A glutamine on a helix, with a phenylalanine beside it, lies at the centre of the site where the starting nanobody (VHH) meets its target, a ribosomal protein eL8/eL30/eS12/Gadd45 domain-containing protein from Lactobacillaceae.

Target sequence: MKAQQQILQLLGIARRADKIVSGEAQVIRQLPQRKLKLVFLATDATPTAAKKINDKCQFYQVIVDQSFKRNELSQAIGMARSVVALTDEGFTRKILSLLKNNQENRSTRENGE

Starting nanobody: QVQLVESGGGLVQAGGSLRLSCTASGRTISDFTMAWFRQAPGKERDRVSAIDPSGDDTWYHDSVKGRFTISRDNAKNTVYLQMNSLKPEDTAVYYCAAIRLTTGRLTRFTYYWGQGTQVTVSS

Here is the predicted structure of the unmutated complex.
């Protein structure tokens, strides 16, 4: 099973375990509470929504992943959403591990920083 | 790359006010979280205040709440720290920081630092 499919399956499990917050407004509202561990932002989110989510996650120091389209995130959690956040450390650690492995399978480019 | 230059530090008596400025060059700061840190002799650098790219959200350390105000002017590529009711405990080198999270292939927080400006508050 590819890492991306495993991540989406874990998102579905996390949803059923009540370990997610979804939707732009809900995620933004809950970021100041410092309970969100990882945010997924759809690659095809509107530029306005993407900037708002990215800016707030930057301020509150929450990692943002942009590996999935809206329809992939929506299918994984069973509701139409462009933004999904994890609240659980266990799911977050597992998903970050899968994301890191996927990133390591790609060429590393020189990048400022 | 972004380069940050702080100004506005100096010597002030307790109860006085100072306004620090941090001007960026090389890149606009419109997509950066901006922050002020301070470091007293023999201590670690501590976060004092932060402001998100739009200016809508701000954060303050409890020791400065109600006395310090962070603001930004993206058109001038500048961030400010208005410091009122200064105390001797506020004496430190103040550093401006620009912080970025997104748009890279690797997710990480990158910090860009100024060289600092001295603030000394006398009794």
């Amino acid at each position: 099973m590819k890492a991306q499919q495993q991540i989406l399956q874990l998102l579905g499990i996390a949803r059923r375990a009540d370990k997610i917050v979804s939707g732009e407004a809900q995620v933004i509202r809950q970021l100041p509470q410092r309970k969100l561990k990882l945010v997924f932002l759809a690659t095809d989110a509107t530029p306005t929504a993407a900037k708002k989510i990215n800016d707030k996650c930057q301020f509150y120091q929450v990692i943002v992943d942009q590996s999935f389209k809206r329809n992939e995130l929506s299918q994984a959690i069973g509701m139409a959403r462009s933004v999904v956040a994890l609240t659980d450390e266990g799911f977050t650690r597992k998903i970050l591990s899968l994301l890191k492995n996927n990133q390591e399978n790609r060429s590393t480019r020189e990048n400022g920083e | 790359q972004v380069q940050l230059v702080e100004s506005g530090g100096g010597l002030v008596q307790a109860g006085g006010s100072l306004r620090l400025s941090c001007t960026a060059s090389g890149r606009t700061i419109s997509d950066f979280t901006m922050a002020w840190f301070r470091q007293a002799p023999g201590k670690e650098r501590d976060r004092v205040s932060a402001i998100d790219p739009s200016g809508d959200d701000t954060w303050y350390h409890d020791s400065v709440k109600g006395r310090f105000t962070i603001s930004r002017d993206n058109a001038k590529n500048t961030v400010y720290l208005q410091m009122n009711s200064l105390k001797p405990e506020d004496t430190a080198v103040y550093y401006c920081a620009a912080i970025r999270l997104t748009t890279g292939r690797l997710t990480r927080f990158t910090y860009y630092w100024g060289q600092g400006t001295q603030v000394t508050v006398s009794s």

All structures and effects on binding are computed, not measured. Residues are numbered sequentially along each chain, not by an antibody scheme. Swapped residues always belong to the binder, and their contact partners to the target.

## Mutant 1: S30P, F109L

In CDR1, binder S30 only grazes target K51, while F109 in CDR3 rests against target Q58, Q61 and V62. With S30P and F109L, the mutant is less likely to bind than the starting design, by the model. Leucine keeps Q58 and Q61 but no longer reaches V62. The cost may come from that loss or from proline constraining CDR1.

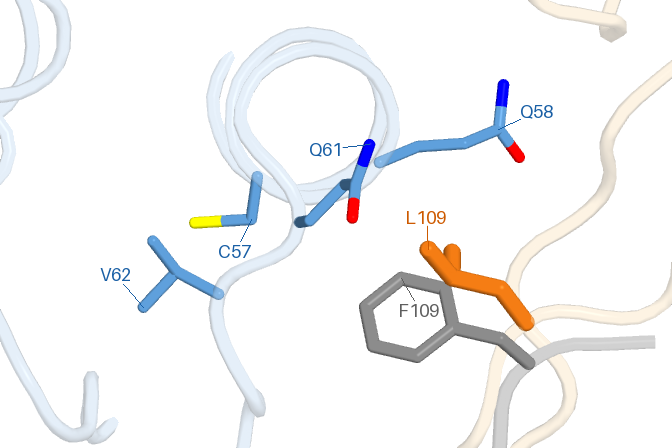
The F109L swap, with the old side chain in gray, the new one in orange, and target C57, Q58, Q61 and V62 in blue. Each close-up shows one of several predicted models, with close polar atoms joined by dashes; the text follows the consensus of the predictions, so the two can differ.

## Mutant 2: S30T, D52R, T102V

D52R replaces a CDR2 aspartate that forms a salt bridge with target K56 and touches F59; S30T and T102V alter residues with little or no target contact. The model rates this mutant far less likely to bind than the start and cannot place it reliably. A long, positive arginine beside target K56 is a plausible cause, though the swaps are not tested separately.

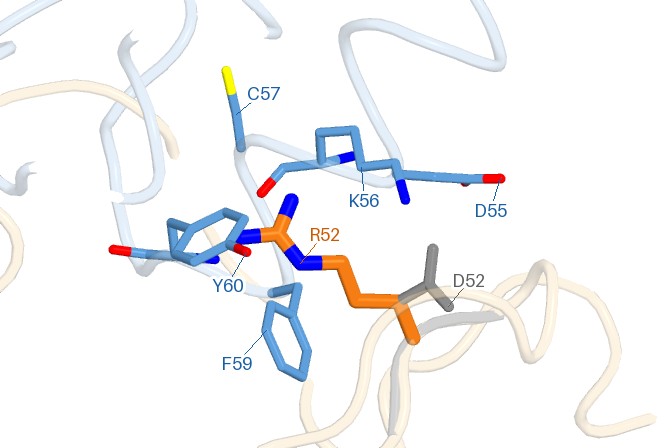
D52R laid onto the earlier design's pose, near target D55, K56, F59 and Y60.

## Mutant 3: A50D, D57Y

A50D and D57Y both lie in CDR2, where A50 brushes target F59, and D57 pairs with K56, leans on F59 and hydrogen-bonds to Y60. Binding is far less likely than for the start, by the model. D50 gains a salt bridge to target R34, but Y57 keeps only the F59 contact. The binder shifts, and its D31 and T33 lose their hydrogen bonds to target Q58, which probably adds to the damage.

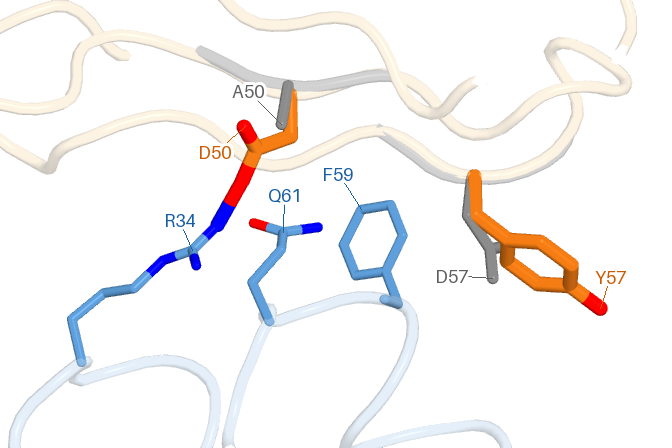
D57Y and A50D, with the old binder laid onto the new pose, near target R34, F59 and Q61.

## Mutant 4: P53N, D57M, T107M

P53N changes a CDR2 proline lying against target D55, D57M removes an acidic partner of K56, and T107M changes a CDR3 threonine touching I63. By the model, the mutant is about as likely to bind as the start, which remains the best design so far. In a shifted pose, N53 hydrogen-bonds to D55, M57 lies along K56, F59 and Y60, and M107 meets V64, D65 and Q66. These gains may offset the lost salt bridges to K56.

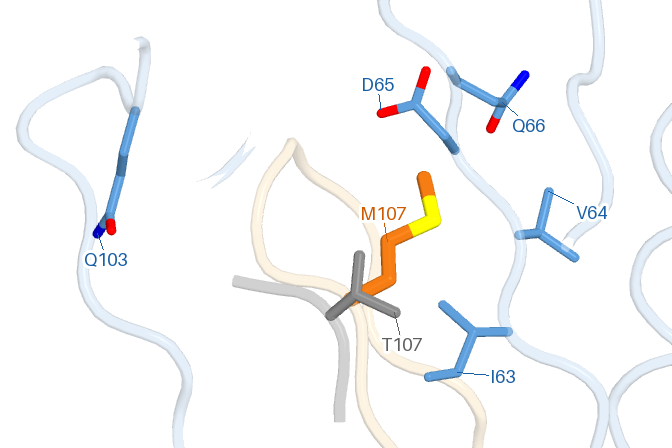
T107M beside target I63, V64, D65 and Q66.

## Mutant 5: I99V, L101W

Binder I99 and L101 in CDR3 make backbone hydrogen bonds to target Q58, and L101 also nestles against Q58 and V64. Swapping in I99V and L101W leaves the nanobody far less likely to bind, according to the model. No dependable complex emerges. Tryptophan may be too bulky for the space at 101, although the shorter valine could contribute.

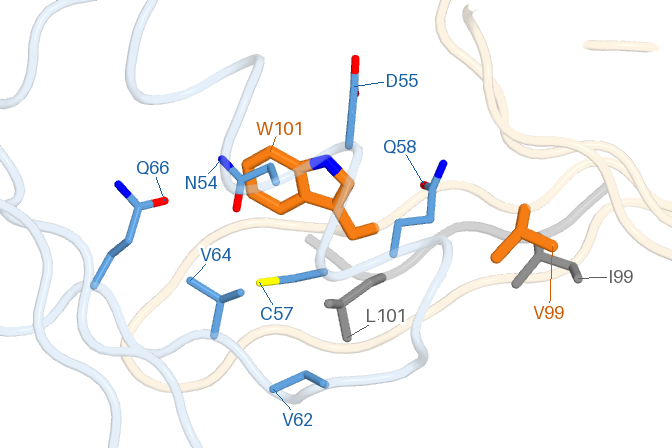
L101W and I99V among target N54, C57, Q58 and V64.

## Mutant 6: P53Q, D57F, L101N

P53Q, D57F and L101N alter the binder's contacts with target D55, K56 and V64, respectively. The model finds this mutant less likely to bind than the start. Q53 still touches D55, F57 meets K56 and F59 without a charge pair, and N101 holds Q58 but loses V64. Although the pose shifts and CDR3 gains contacts elsewhere, lost salt bridges and a polar residue at 101 probably outweigh them.

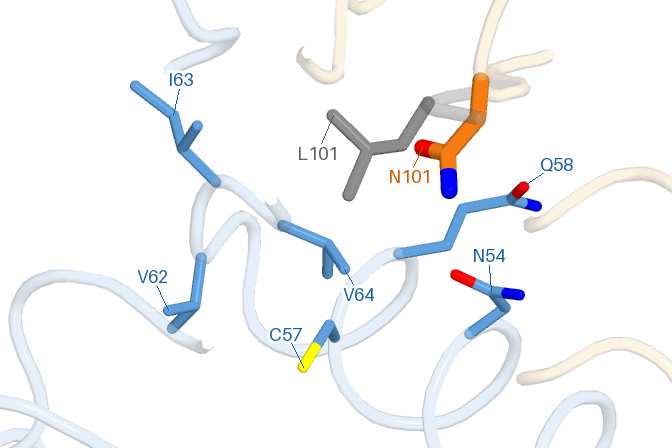
L101N near target N54, C57, Q58 and V64.

## Mutant 7: D52Y, Y111W

D52Y removes a salt bridge to target K56, and Y111W replaces a CDR3 tyrosine that hydrogen-bonds to target Q61. The result is far less likely to bind, by the model, and its placement is uncertain. Crowding at 52 and loss of the hydroxyl at 111 are both reasonable explanations.

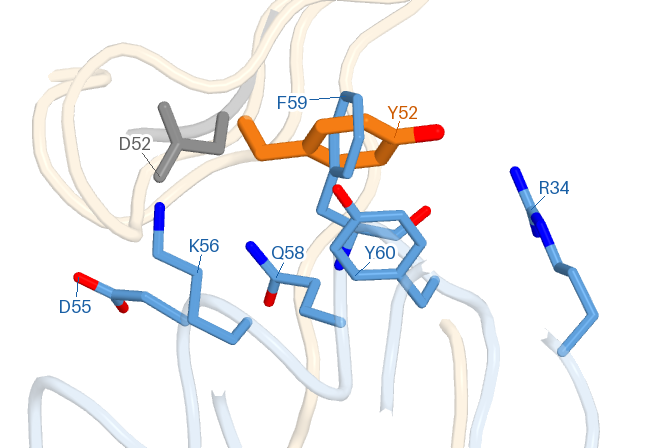
D52Y laid onto the earlier design's pose, near target D55, K56, F59 and Y60.

## Mutant 8: S54E, L101F, T107K

S54E changes a CDR2 serine with no stable contact, L101F the leucine against target Q58 and V64, and T107K the threonine against I63. This mutant is more likely to bind, by the model, and becomes the best design so far.

E54 forms a salt bridge with target K51, despite lying near the acidic D55. F101 keeps the leucine's contacts and extends to target N54 and C57, suggesting that its ring fills the space better. As the pose shifts, binder K107 and R105 bond backbone to backbone with target V64 and Q66, respectively. This strand-like pairing may help anchor CDR3, but no single swap can take the credit.

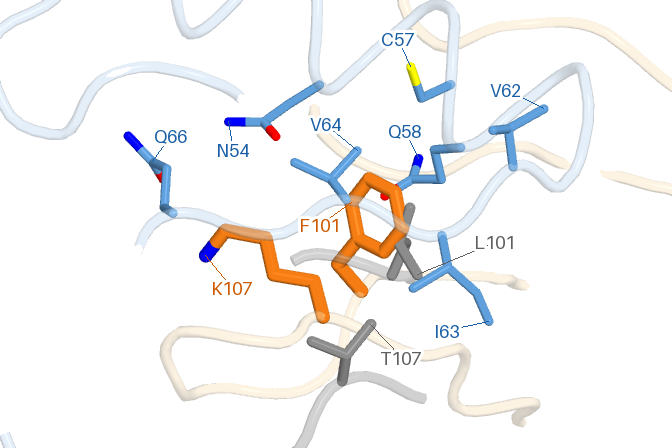
L101F and T107K against target N54, C57, Q58, V64 and Q66.

## Mutant 9: D52S, F109L

On this new background, D52S removes an aspartate paired with target K56, and F109L trims the side chain covering Q58, Q61 and V62. The model judges the mutant more likely to bind, so both swaps carry forward. S52 still touches F59, L109 gives up V62, and binder D56 now pairs with K56. A small residue at 52 therefore seems acceptable when another acid can serve the lysine. F109L also appears in the less favorable mutant 1, so its own effect is unresolved.

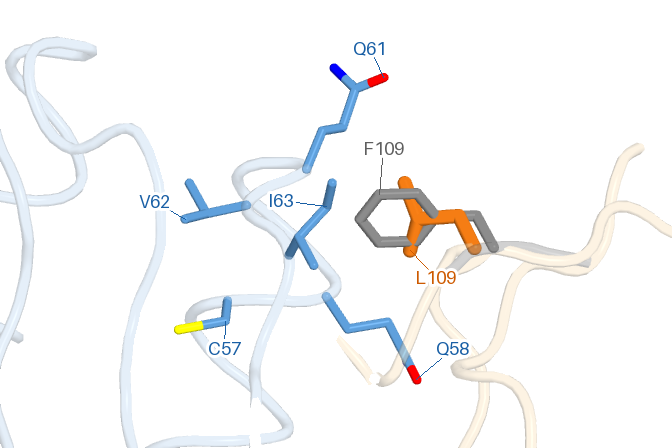
F109L beside target Q58, Q61, V62 and I63.

## Mutant 10: I99Y, L106F

I99Y and L106F enlarge CDR3 residues: I99 makes a backbone hydrogen bond to target Q58, and L106 now sits on I63, D65, L96 and L99. By the model, binding becomes less likely than for mutant 9. F106 reaches the same residues as leucine, while Y99 touches Q58 and Q61 and bonds to the F59 backbone. Accommodating the rings may disturb the other loops, since binder D31 loses its bond to Q58 and E54 its salt bridge to K51.

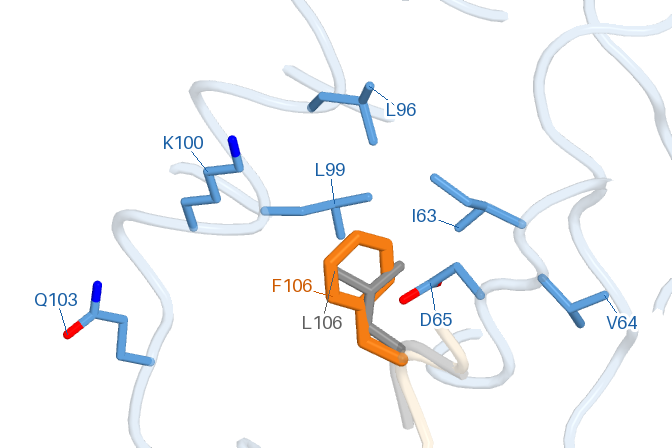
L106F among target I63, D65, L96 and L99.

## Mutant 11: S52I, F101N, L106V

S52I changes a serine touching target F59, F101N removes the ring on N54, C57, Q58 and V64, and L106V shortens the leucine on I63, D65, L96 and L99. The mutant is far less likely to bind than the best design so far, by the model. I52 adds contact with D55 and K56, but binder D56 loses its salt bridge. N101 retains only Q58, and V106 reaches just L99 and Q103. Reduced hydrophobic burial by CDR3 is the likely cost.

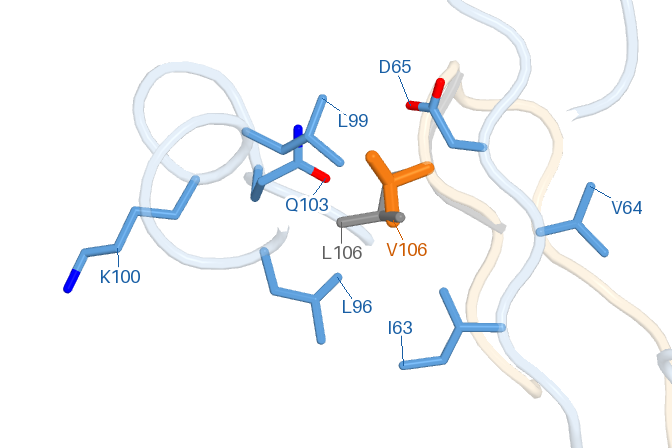
L106V near target I63, L96, L99 and Q103.

## Mutant 12: E54L, T58S, K107R

E54L removes the acid paired with target K51, T58S alters a CDR2 residue that skims F59, and K107R changes the lysine against V64 and Q66. Together they make binding less likely in the model. R107 keeps the backbone pairing and adds hydrogen bonds to N54 and Q66, while S58 stays marginal and L54 finds no steady partner. The pose shifts and binder D56 parts from K56, so weaker charge pairing by CDR2 may explain the decline.

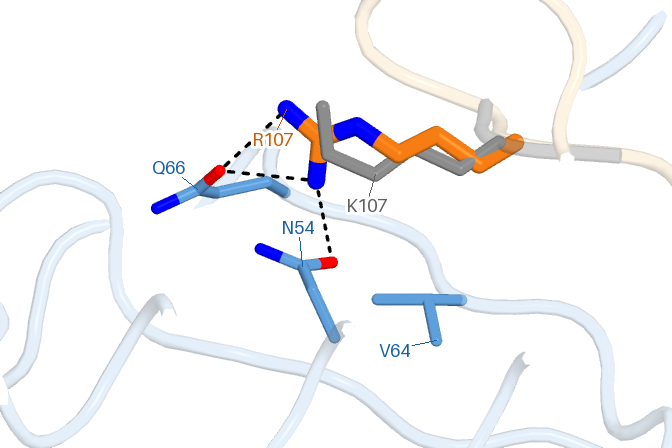
K107R with target N54, V64 and Q66.

## Mutant 13: I51L, F101V

I51L changes a CDR2 residue in faint contact with target F59, and F101V replaces the ring spanning N54, C57, Q58 and V64. The model makes this mutant far less likely to bind and settles on no trustworthy pose. Valine is probably too short to fill the space at 101, though I51L could also alter the shape of CDR2.

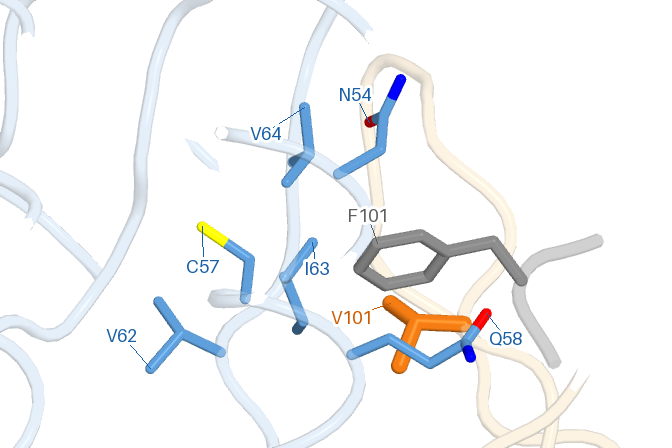
F101V laid onto the earlier design's pose, near target N54, C57, Q58 and V64.

## Mutant 14: P53R, R100G

P53R replaces the proline against target D55, and R100G removes a CDR3 side chain that hardly meets Q58. More likely to bind than mutant 9, by the model, this becomes the best design so far.

R53 forms a salt bridge with D55 and lies against Q58, although it also approaches the positive K51. G100 remains peripheral. Backbone hydrogen bonds to Q58 rearrange, with binder T33 gaining one as I99 and F101 lose theirs. The new charge pair and greater freedom in CDR3 could each contribute.

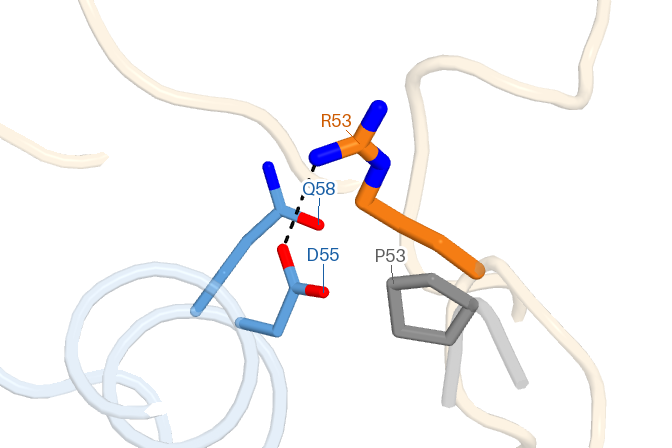
P53R beside target D55 and Q58.

## Mutant 15: T33A, D57A, G100P

T33A changes the CDR1 threonine that hydrogen-bonds to target Q58 and touches F59, D57A removes the acid paired with K56, and G100P alters a glycine at the edge of Q58. By the model, the mutant is far less likely to bind than mutant 14, and no reliable arrangement is found. Losing polar contacts to the helix could account for this, as could a rigid proline in CDR3.

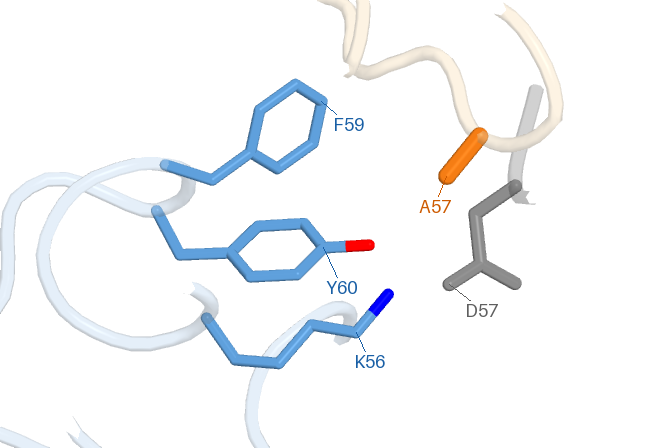
D57A near target K56, F59 and Y60.

## Mutant 16: T33I, K107Y

T33I replaces the same threonine at target Q58 and F59. K107Y replaces a lysine that now hydrogen-bonds to target N54 and Q66 as well as the V64 backbone. Binding is far less likely, the model predicts. I33 touches Q58 and F59 without hydrogen bonds, and in a shifted pose Y107 moves to V62 and I63, bonding to the V62 backbone. The new contacts apparently cannot replace the polar network lost at these positions.

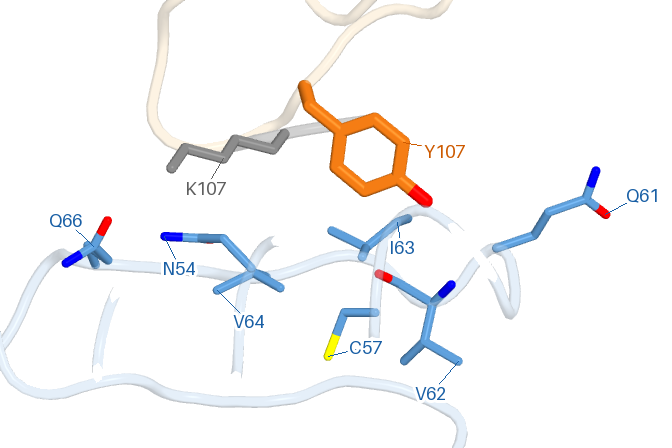
K107Y among target N54, V62, I63, V64 and Q66.

## Mutant 17: R53S, G104H

R53S removes the arginine paired with target D55, and G104H adds a side chain at a CDR3 position with no lasting contact. This mutant is less likely to bind than the best design so far, by the model. S53 hydrogen-bonds to D55, H104 only grazes Q103, and binder D56 regains K56. Exchanging the salt bridge at 53 for a neutral hydrogen bond may be the cost, or the loop may prefer glycine at 104.

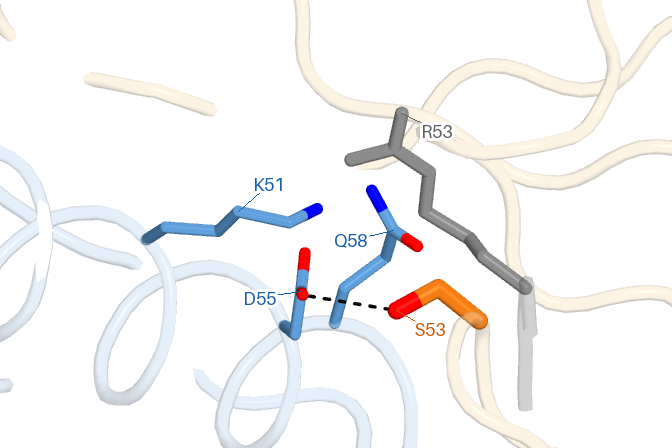
R53S with target K51, D55 and Q58.

## The final design

The overall best is mutant 14, which carries D52S, P53R, S54E, R100G, L101F, T107K and F109L. By the model, it is far more likely to bind than the starting design, and its interface is predicted with confidence.

Final sequence: QVQLVESGGGLVQAGGSLRLSCTASGRTISDFTMAWFRQAPGKERDRVSAISREGDDTWYHDSVKGRFTISRDNAKNTVYLQMNSLKPEDTAVYYCAAIGFTTGRLKRLTYYWGQGTQVTVSS

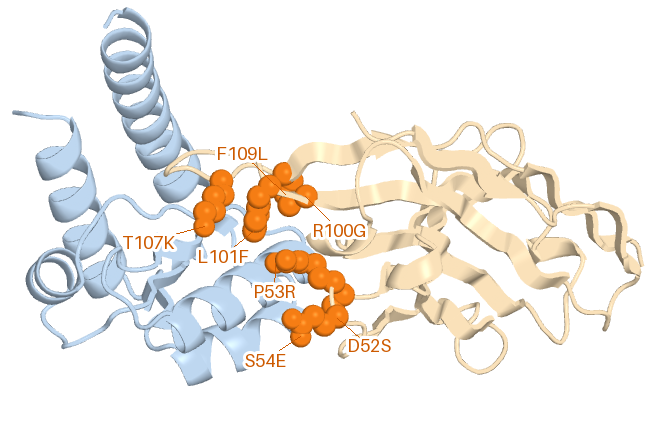
The whole final complex, with the target in pale blue, the binder in pale orange, and side chains that differ from the start as orange spheres.

## What the target wants from a binder

The predictions favor a binder that surrounds target Q58 and F59. Binder D31 and T33 hydrogen-bond to Q58, while T33, S52, D57 and W59 enclose F59. Along the same helix, the target's alternating charges are best met by their opposites: binder E54 for K51, R53 for D55 and D57 for K56. A neutral methionine at 57 is tolerated in one combination.

In CDR3, the predictions favor phenylalanine at 101, against target N54, C57, Q58 and V64, and leucine at 106, on the hydrophobic patch of I63, L96 and L99. Binder R105 and K107 pair with the target backbone at Q66 and V64, while I99, L109 and Y111 gather around target Q61.

The swaps to avoid are inferred from mutants that each change several positions. The predictions disfavor bulky residues at binder position 52, aromatic rings at 57, loss of the hydroxyl at 33, tyrosine at 107, and tryptophan, valine or asparagine at 101. They also suggest that a new local contact seldom pays when the binder gives up its hydrogen bonds from CDR1 to target Q58.